Substitutions in an antibody Fv modelled against an HTH merR-type protein

The target is an HTH merR-type domain-containing protein from Dehalococcoidia, possibly a single domain of it.

Target sequence: MPISIHGTMYYRTAEACQVAGISKNTFFRWLRCGRFDDVRTADRHGWRLFTEEDLRRLCDAAQEVTVMQKTASAVR

Starting Fv, numbered sequentially along each chain: VH: QVKLVQSGAEVKKPGASVKVSCKASGYEVQLLDIAWVRQAPGQGLEWIGEIFVPLITINYAQKFQGRATMTADTSTSTVYMELSSLRSEDTAVYYCARVNSGRKSLAVWGQGTTVTVSS VL: DIQMTQSPSSLSASVGDRVTITCQASQDISNYLNWYQQKPGKAPKLLIYYASTLYSGVPSRFSGSGSGTDYTFTISSLQPEDIATYYCQQFYKKPSTFGGGTKVEIK

Co-folded model of the target and the binder:
């Protein structure tokens, strides 16, 4: 469920991954390998908060992986 | 083949509306961020707005607010832009383009749809 | 809205010449500045994003530089296939806006 903080909508990691159609494991792998630059906002407990712009970047990264996979299959 | 394929040319009278389609081939449309850009004959590029399909978040440039409507139909992998109350100055080629949010750029463009508004 | 002032509006140069196009934003756009090439009847092609990053497959004779409000696009050695109109675009704030374009021709 998205969270409003001072009028700005935020999404937690599980929600963001669900929107982008990826697993949390995939997300953390992407952080480690540099495919996705981490979000800049966290709650007071250190949990990630995604802005809508962060979601746009995540969905874009997920789409690029899907396109690469479909292209590789077509080439085989 | 990943690409954006747009609907065909349209001729309209002033006061009418036009609805241009942009079909995503090889993309998951439910993940897309699509911008619309137009170009009047002999003129430069003009941003109309964008739709972020995952959340259906739509942003229009102020000039088009109230006249432009963007929608998506995930079952047909298609995004639409409708422009109402057409005037002769709306004569242009209308492009859809995929927004790459990580790079903040438009690398993939549709072929363009010519809309002619004549009295 | 952020205004993008692109100059010159047109230019003619010889094959092999260095060509320079400038783009000035009405406010700081933090390098969120792209360059596109457009040939008649075709959709624009992305050449450069984030001020200086060359898009995949774009020849190295194309380059971009600048920061803040002032940005420059350069073709180091003009080729016949570079005849086109070039546009800058800021993607820093919504709505995104384009420069007026620069038509490049061969003498």
């Amino acid at each position: 469920m998205p969270i409003s903080i001072h009028g700005t909508m935020y999404y937690r990691t599980a929600e963001a991954c669900q929107v982008a159609g990826i697993s949390k494991n995939t997300f953390f792998r992407w952080l480690r390998c540099g495919r996705f630059d981490d979000v800049r906002t966290a709650d007071r407990h250190g949990w990630r908060l995604f802005t809508e712009e962060d979601l746009r970047r995540l969905c874009d990264a997920a789409q690029e992986v899907t396109v690469m996979q479909k292209t590789a299959s077509a080439v085989r | 083949q990943v690409k954006l394929v747009q609907s065909g040319a349209e001729v309209k009278k002033p006061g009418a509306s036009v609805k241009v389609s942009c079909k995503a081939s090889g993309y998951e449309v439910q993940l897309l961020d699509i911008a619309w850009v137009r170009q009047a004959p002999g003129q430069g590029l003009e941003w109309i707005g964008e739709i972020f399909v995952p959340l259906i978040t739509i942003n229009y440039a102020q000039k088009f607010q109230g006249r432009a409507t963007m929608t998506a139909d995930t079952s047909t992998s298609t995004v639409y832009m409708e422009l109402s109350s057409l005037r002769s100055e709306d004569t242009a080629v209308y492009y859809c383009a995929r927004v790459n949010s990580g790079r903040k750029s438009l690398a993939v463009w549709g072929q363009g749809t010519t809309v002619t508004v004549s009295s | 809205d952020i205004q993008m002032t692109q100059s010159p509006s047109s230019l003619s140069a010889s094959v092999g010449d260095r060509v320079t196009i400038t783009c000035q934003a009405s406010q700081d756009i933090s390098n969120y500045l792209n360059w596109y090439q457009q040939k008649p009847g075709k959709a624009p092609k992305l050449l450069i994003y984030y001020a200086s990053t060359l898009y995949s497959g774009v020849p190295s004779r194309f380059s971009g530089s600048g920061s803040g409000t002032d940005y420059t696009f350069t073709i180091s050695s003009l080729q016949p296939e570079d005849i086109a109109t070039y546009y800058c675009q800021q993607f820093y704030k919504k709505p995104s806006t384009f420069g007026g374009g620069t038509k490049v021709e061969i003498k």

All structures and binding effects here are model predictions, and experiments might show something different.

1. VH F52V ranks far lower than the starting design, which remains the parent. In the parent, the phenylalanine of CDR-H2 lies against E52, L55, R56 and C59 on a target helix. With valine there, the Fv has no reliable placement on the target. Valine is still hydrophobic, but it is short and branches close to the backbone, so it probably cannot cover the surface that the flat ring spans.

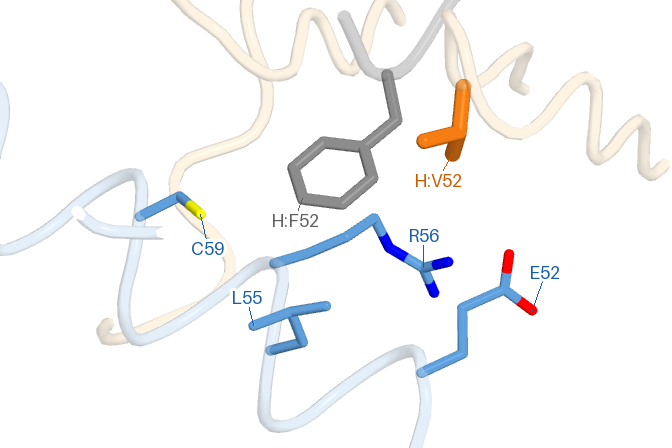
VH F52V beside target E52, L55, R56 and C59, with the old side chain in gray, the new one in orange and target residues in blue. These views use one predicted model apiece and draw its polar contacts as dashes; the text follows the consensus of the predictions, so the two can differ.

2. VH F52E is expected to be a much weaker binder than the parent and is not kept. The phenylalanine's packing along the helix gives way to an uncertain binding arrangement. A glutamate could in principle pair with target R56, but it would also bring a negative charge near target E52 and a polar group against target L55 and C59. Together with the valine result, this suggests that the site needs a broad nonpolar face.

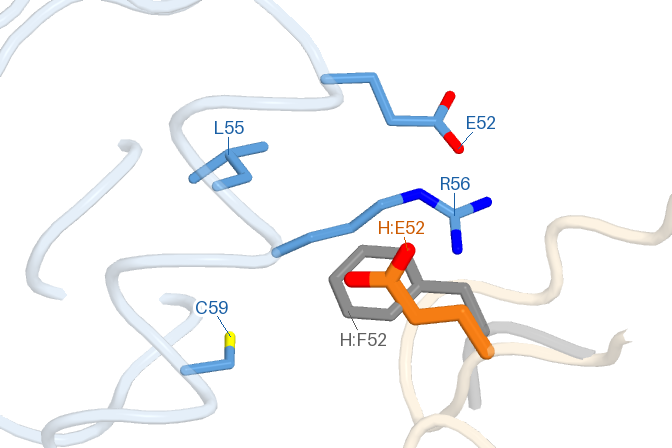
VH F52E overlaid on the parent's pose, with target E52, L55, R56 and C59.

3. VH D33S is predicted to be harmful, and the parent stands. The CDR-H1 aspartate forms a salt bridge with target R56, whereas serine offers that arginine only a hydrogen bond. Nearby contacts also shift. VH Y27 leaves target Q63 and touches K70, VH L32 meets target C59, and VH R98 hydrogen-bonds to target Q63. Meanwhile VH V2 loses target V67, and VH E28 loses its backbone hydrogen bond to target Q63. The new contacts apparently do not repay these losses, and R56 seems better served by a charged partner.

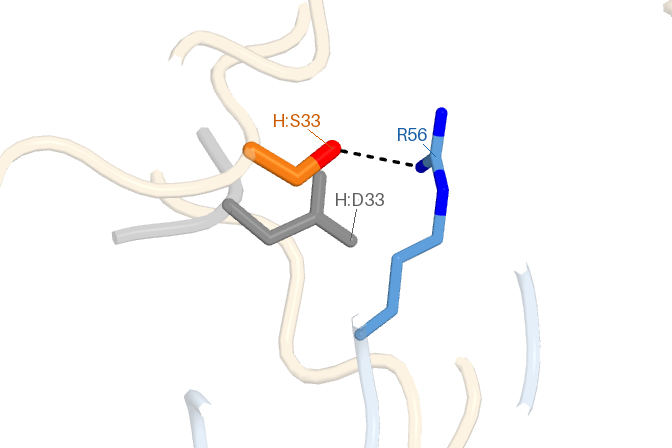
VH D33S and target R56.

4. With VH L31F/E50P, the modelled interface deteriorates sharply, and the pair is discarded. In the parent, VH L31 nestles among target A20, C59, A62 and Q63, while VH E50 forms a salt bridge with target R56. The variant has no dependable docking position. Phenylalanine may be too bulky for the leucine's site, and proline removes a charge while constraining the backbone. Either could be responsible.

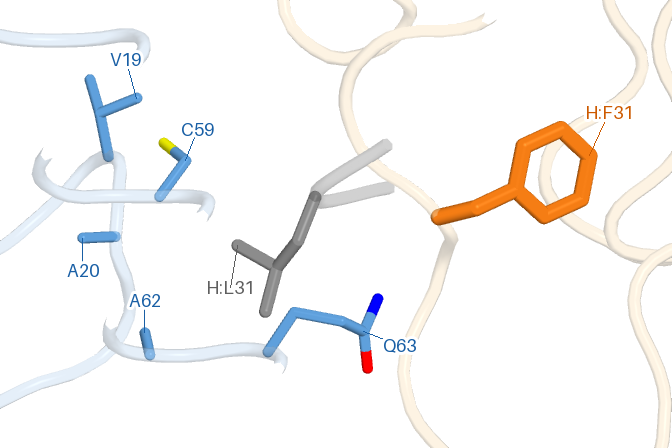
VH L31F placed on the parent's pose, with target V19, A20, C59, A62 and Q63.

5. VH D33W/F52M/N100H/G102Y ranks far below the parent and is dropped. The substitutions replace the aspartate paired with target R56, the ring on the target helix, an asparagine hydrogen-bonded to target D60, and a glycine that grazes target R57 and D60. The resulting complex is too uncertain to assign contacts. Earlier changes at VH 33 and 52 make those positions plausible contributors, but added bulk in CDR-H3 could matter too.

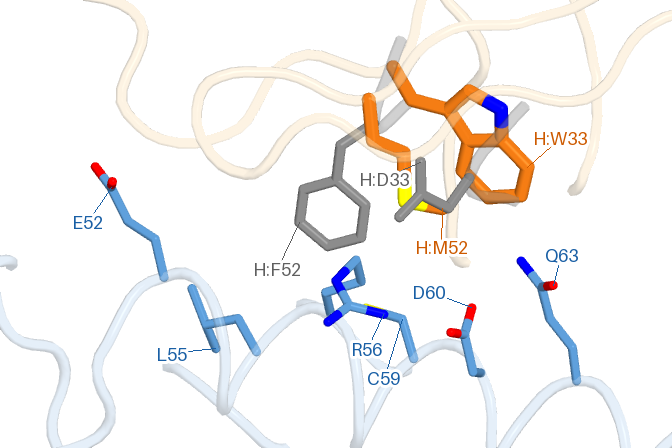
VH F52M and D33W with target E52, L55, R56, C59, D60 and Q63.

6. VH L32E/T57Y is predicted to be very harmful, so the parent is unchanged. VH L32 originally rests against target Q63, and VH T57 both touches and hydrogen-bonds to target E52. No trustworthy pose emerges for the variant. Tyrosine keeps a hydroxyl but holds it much farther from the backbone, and glutamate introduces charge at a formerly nonpolar position. Their separate effects are unknown.

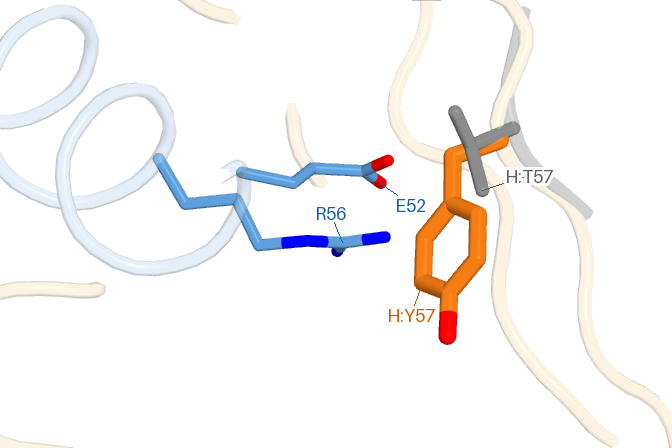
VH T57Y superimposed on the parent's pose, with target E52 and R56.

7. VH F52Y, too, is expected to be a far weaker binder and is set aside. Tyrosine preserves the ring that lies on target E52, L55, R56 and C59 and adds only a hydroxyl, yet the Fv no longer docks convincingly. Aromatic character alone is therefore insufficient in these predictions. The site seems to favor the particular size and nonpolar edge of phenylalanine, perhaps leaving no room or partner for a hydroxyl.

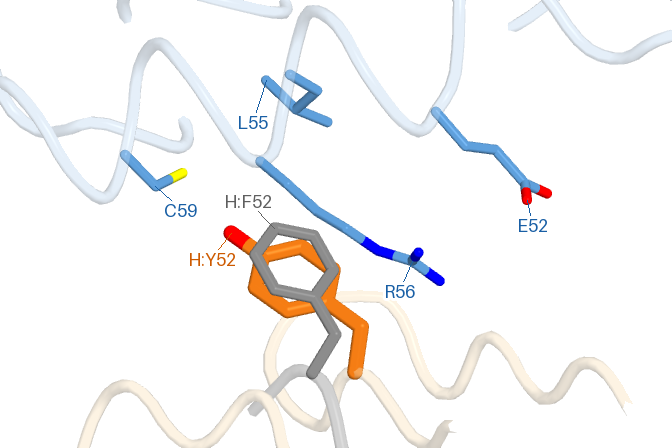
VH F52Y with target E52, L55, R56 and C59.

8. VH E28D ranks higher and becomes the new parent. This CDR-H1 residue keeps its negative charge and its backbone hydrogen bond to target Q63, while the shorter side chain no longer rests on target T66. The contacts do not explain the gain. They do suggest that touching T66 is dispensable, and they illustrate how a bond made through the backbone can survive a change of side chain.

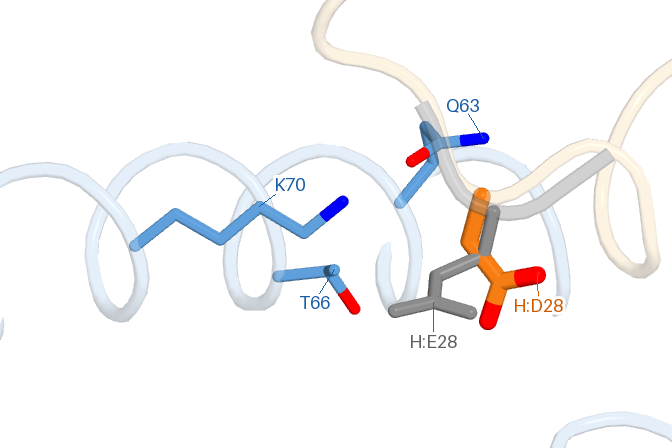
VH E28D with target Q63, T66 and K70.

9. Under VH D28L/F52L the modelled interface deteriorates severely, and the E28D parent is retained. The parent's backbone bond from VH D28 to target Q63 and the helix packing of VH F52 cannot be followed into the variant, whose placement is unresolved. Leucine is hydrophobic but lacks a flat ring, and the earlier results make position 52 the likelier cause. Little can be concluded about leucine at position 28.

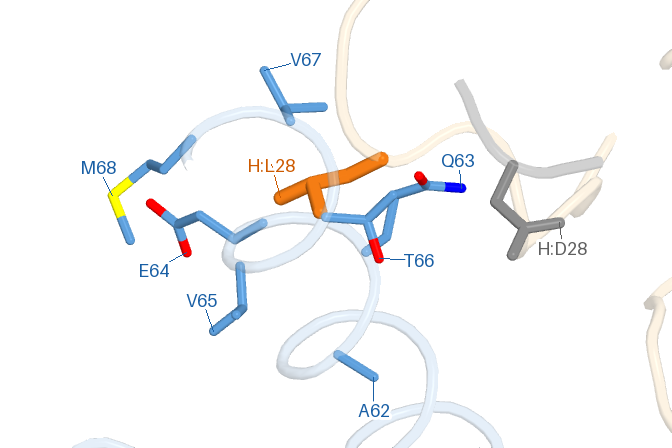
VH D28L laid over the parent's pose, with target residues A62 through M68.

10. VH L55K/K104P ranks much lower and is not carried forward. In the parent, VH L55 of CDR-H2 sits against target Y11, V19, E52 and L55, while VH K104 of CDR-H3 only brushes target E53. The variant yields no credible binding geometry. Lysine at 55 would put a charge into a largely hydrophobic patch, even with target E52 nearby. Proline at 104 could distort its loop and removes a positive charge near E53, so both substitutions are suspect.

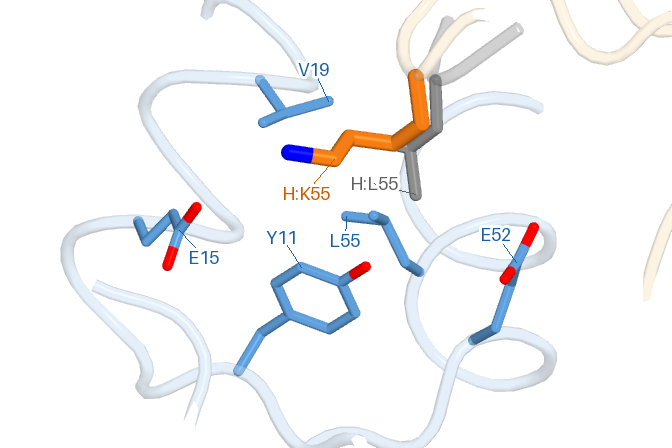
VH L55K with target Y11, E15, V19, E52 and L55.

11. VH F52Y/R98P is predicted to be strongly harmful, leaving the parent in place. Besides altering the ring on the target helix, it removes the CDR-H3 arginine that forms a salt bridge with target D60. The model cannot place this Fv with any certainty. Since F52Y alone had a similar effect on the starting design, the result says little about the proline.

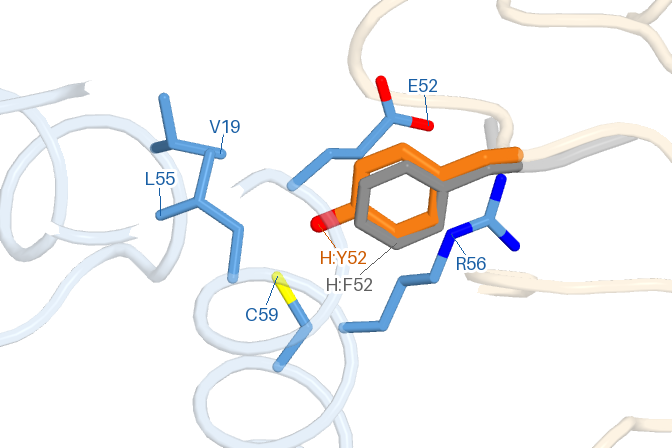
VH F52Y mapped onto the parent's pose, with target V19, E52, L55, R56 and C59.

12. VH L31V/E50Q/F52W/S101G is expected to be a considerably weaker binder and is rejected. It shortens the leucine beside target A20 and A62, neutralizes the glutamate paired with target R56, and enlarges the ring at VH 52. It also strips the side chain from VH S101, which touches target R56 and R57 and bonds to target D60 through its backbone. No well-defined complex results. The outcome fits a narrow tolerance at position 52, although tryptophan cannot be singled out.

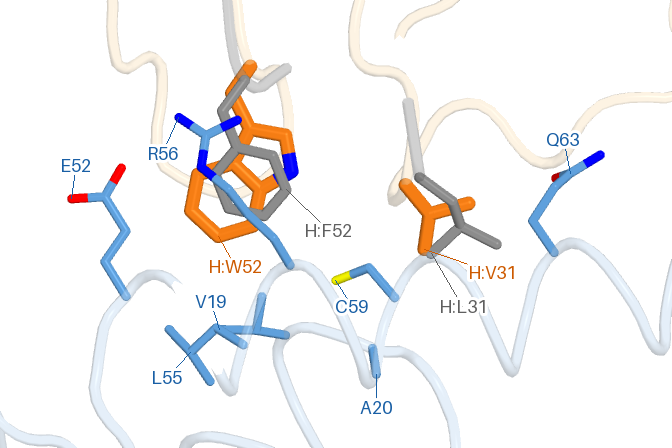
VH L31V and F52W with target V19, A20, E52, L55, R56, C59 and Q63.

13. With VH Q30S/T57S/G102T and VL S96T, the modelled interface improves, and the whole set passes into the new parent. VH S57 keeps the hydrogen bond to target E52 while giving up threonine's packing against it. VH T102 makes a backbone hydrogen bond to target D60, where glycine only skimmed R57 and D60, and VH L32 regains contact with target Q63. Neither VH 30 nor VL 96 has a persistent target contact before or after. The added bond to D60 is a plausible source of the gain, but no variant isolates it.

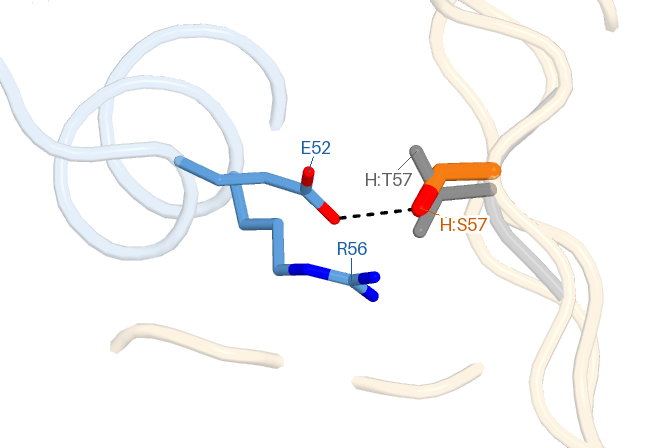
VH T57S with target E52 and R56.

14. VH R98H is predicted to be harmless, ranking about level with the parent, and is not adopted. The parent's arginine forms salt bridges with target D60 and E64, whereas the shorter, mostly neutral histidine scarcely reaches D60. VH R103 takes up a salt bridge with target E64, while VH Y27 loses target V67 and VH L32 loses target Q63. The second arginine may compensate for the first, suggesting some freedom in how CDR-H3 meets this acidic surface.

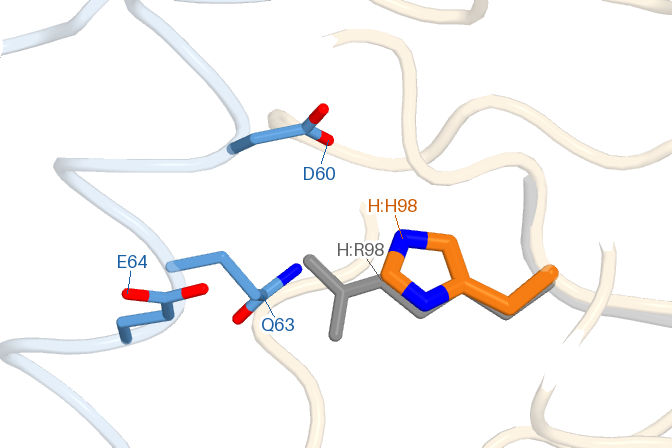
VH R98H with target D60, Q63 and E64.

15. VH L32I/L106M ranks above the parent and replaces it. Isoleucine touches target Q63 more lightly than leucine did, and position 106 in CDR-H3 has no lasting target contact with either side chain. Elsewhere, VH T102 adds to its hydrogen bonding with target D60. These conservative hydrophobic changes may adjust how the loops sit within the Fv, but that is an inference, and neither can be credited alone.

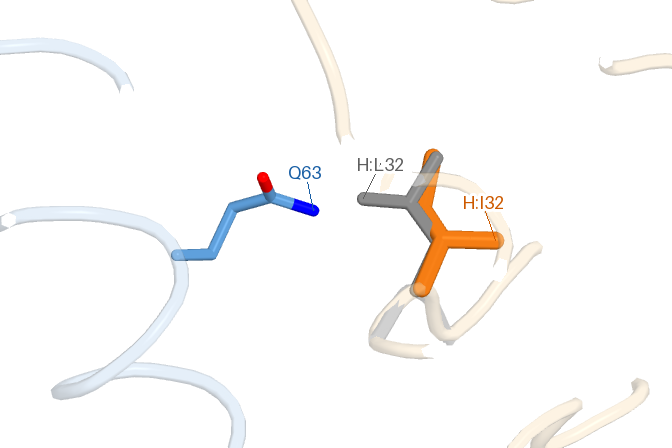
VH L32I and target Q63.

16. VH E50P/F52Y/N59F/R98S is expected to be a much weaker binder, and the parent is kept. It removes the salt bridges from VH E50 to target R56 and from VH R98 to target D60 and E64. It also alters the ring on the helix and puts phenylalanine in place of an asparagine at the fringe of target R56. The variant's position on the target is indeterminate. F52Y could account for this alone, so the costs of the other substitutions remain unknown.

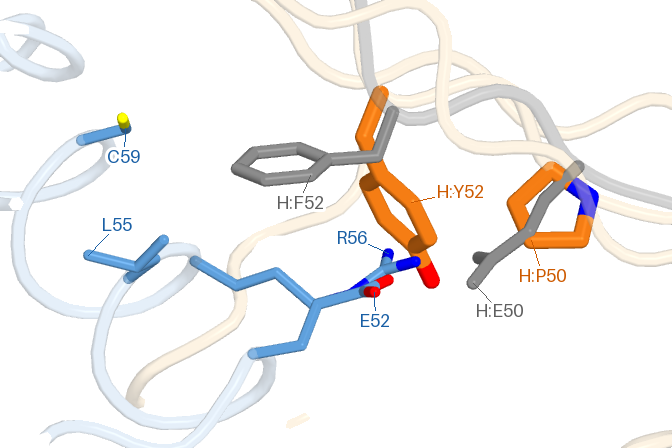
VH F52Y and E50P overlaid on the parent's pose, with target E52, L55, R56 and C59.

The best design overall is variant 15, which carries VH E28D/Q30S/L32I/T57S/G102T/L106M and VL S96T. It ranks far higher than the starting design, and its interface is predicted with confidence.

Final Fv: VH: QVKLVQSGAEVKKPGASVKVSCKASGYDVSLIDIAWVRQAPGQGLEWIGEIFVPLISINYAQKFQGRATMTADTSTSTVYMELSSLRSEDTAVYYCARVNSTRKSMAVWGQGTTVTVSS VL: DIQMTQSPSSLSASVGDRVTITCQASQDISNYLNWYQQKPGKAPKLLIYYASTLYSGVPSRFSGSGSGTDYTFTISSLQPEDIATYYCQQFYKKPTTFGGGTKVEIK

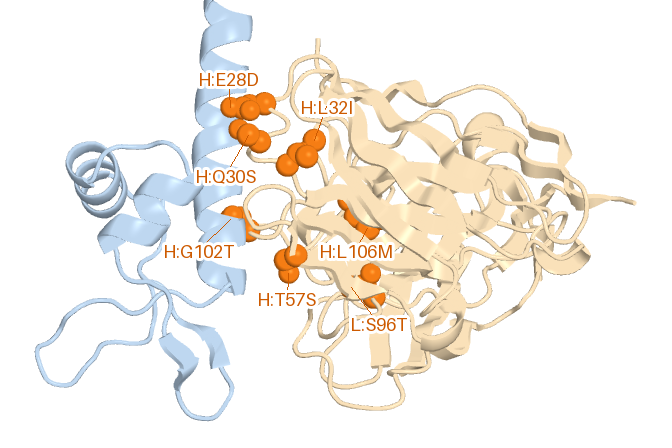
The whole final complex, with the target in pale blue, the binder in pale orange and side chains that differ from the start as orange spheres.

The predictions favor a binder that covers the target's helical surface with closely fitted nonpolar side chains, supplied here by VH. The clearest preference is for phenylalanine at VH 52, against target E52, L55, R56 and C59. Valine, glutamate and tyrosine each rank far lower there, as does every combination that changes it. Around it, the best design keeps VH L31 against target A20, C59, A62 and Q63, VH P54 on target C59, and VH L55 against target Y11, V19, E52 and L55. VH V2 and Y27 cover target V67. The preference for the two leucines rests only on combined substitutions.

The predictions also favor matched polar partners around this core. Target R56 is met by acidic VH D33 and E50, with direct evidence for the aspartate, although VL K94 remains nearby as an untested like charge. Target E52 accepts a small hydroxyl side chain at VH 57, and target Q63 bonds to the backbone of VH 28, where aspartate outranks glutamate. CDR-H3 answers the target's acidic residues, with VH S101 and T102 hydrogen-bonding to D60, VH K104 pairing with E53, and the replaceable VH R98 pairing with D60 and E64. On this evidence, a design should avoid changing VH F52 or removing negative charge beside target R56, and should treat new prolines, bulky rings and charges on the nonpolar contacts with caution. The predicted gains come from modest substitutions around an intact core.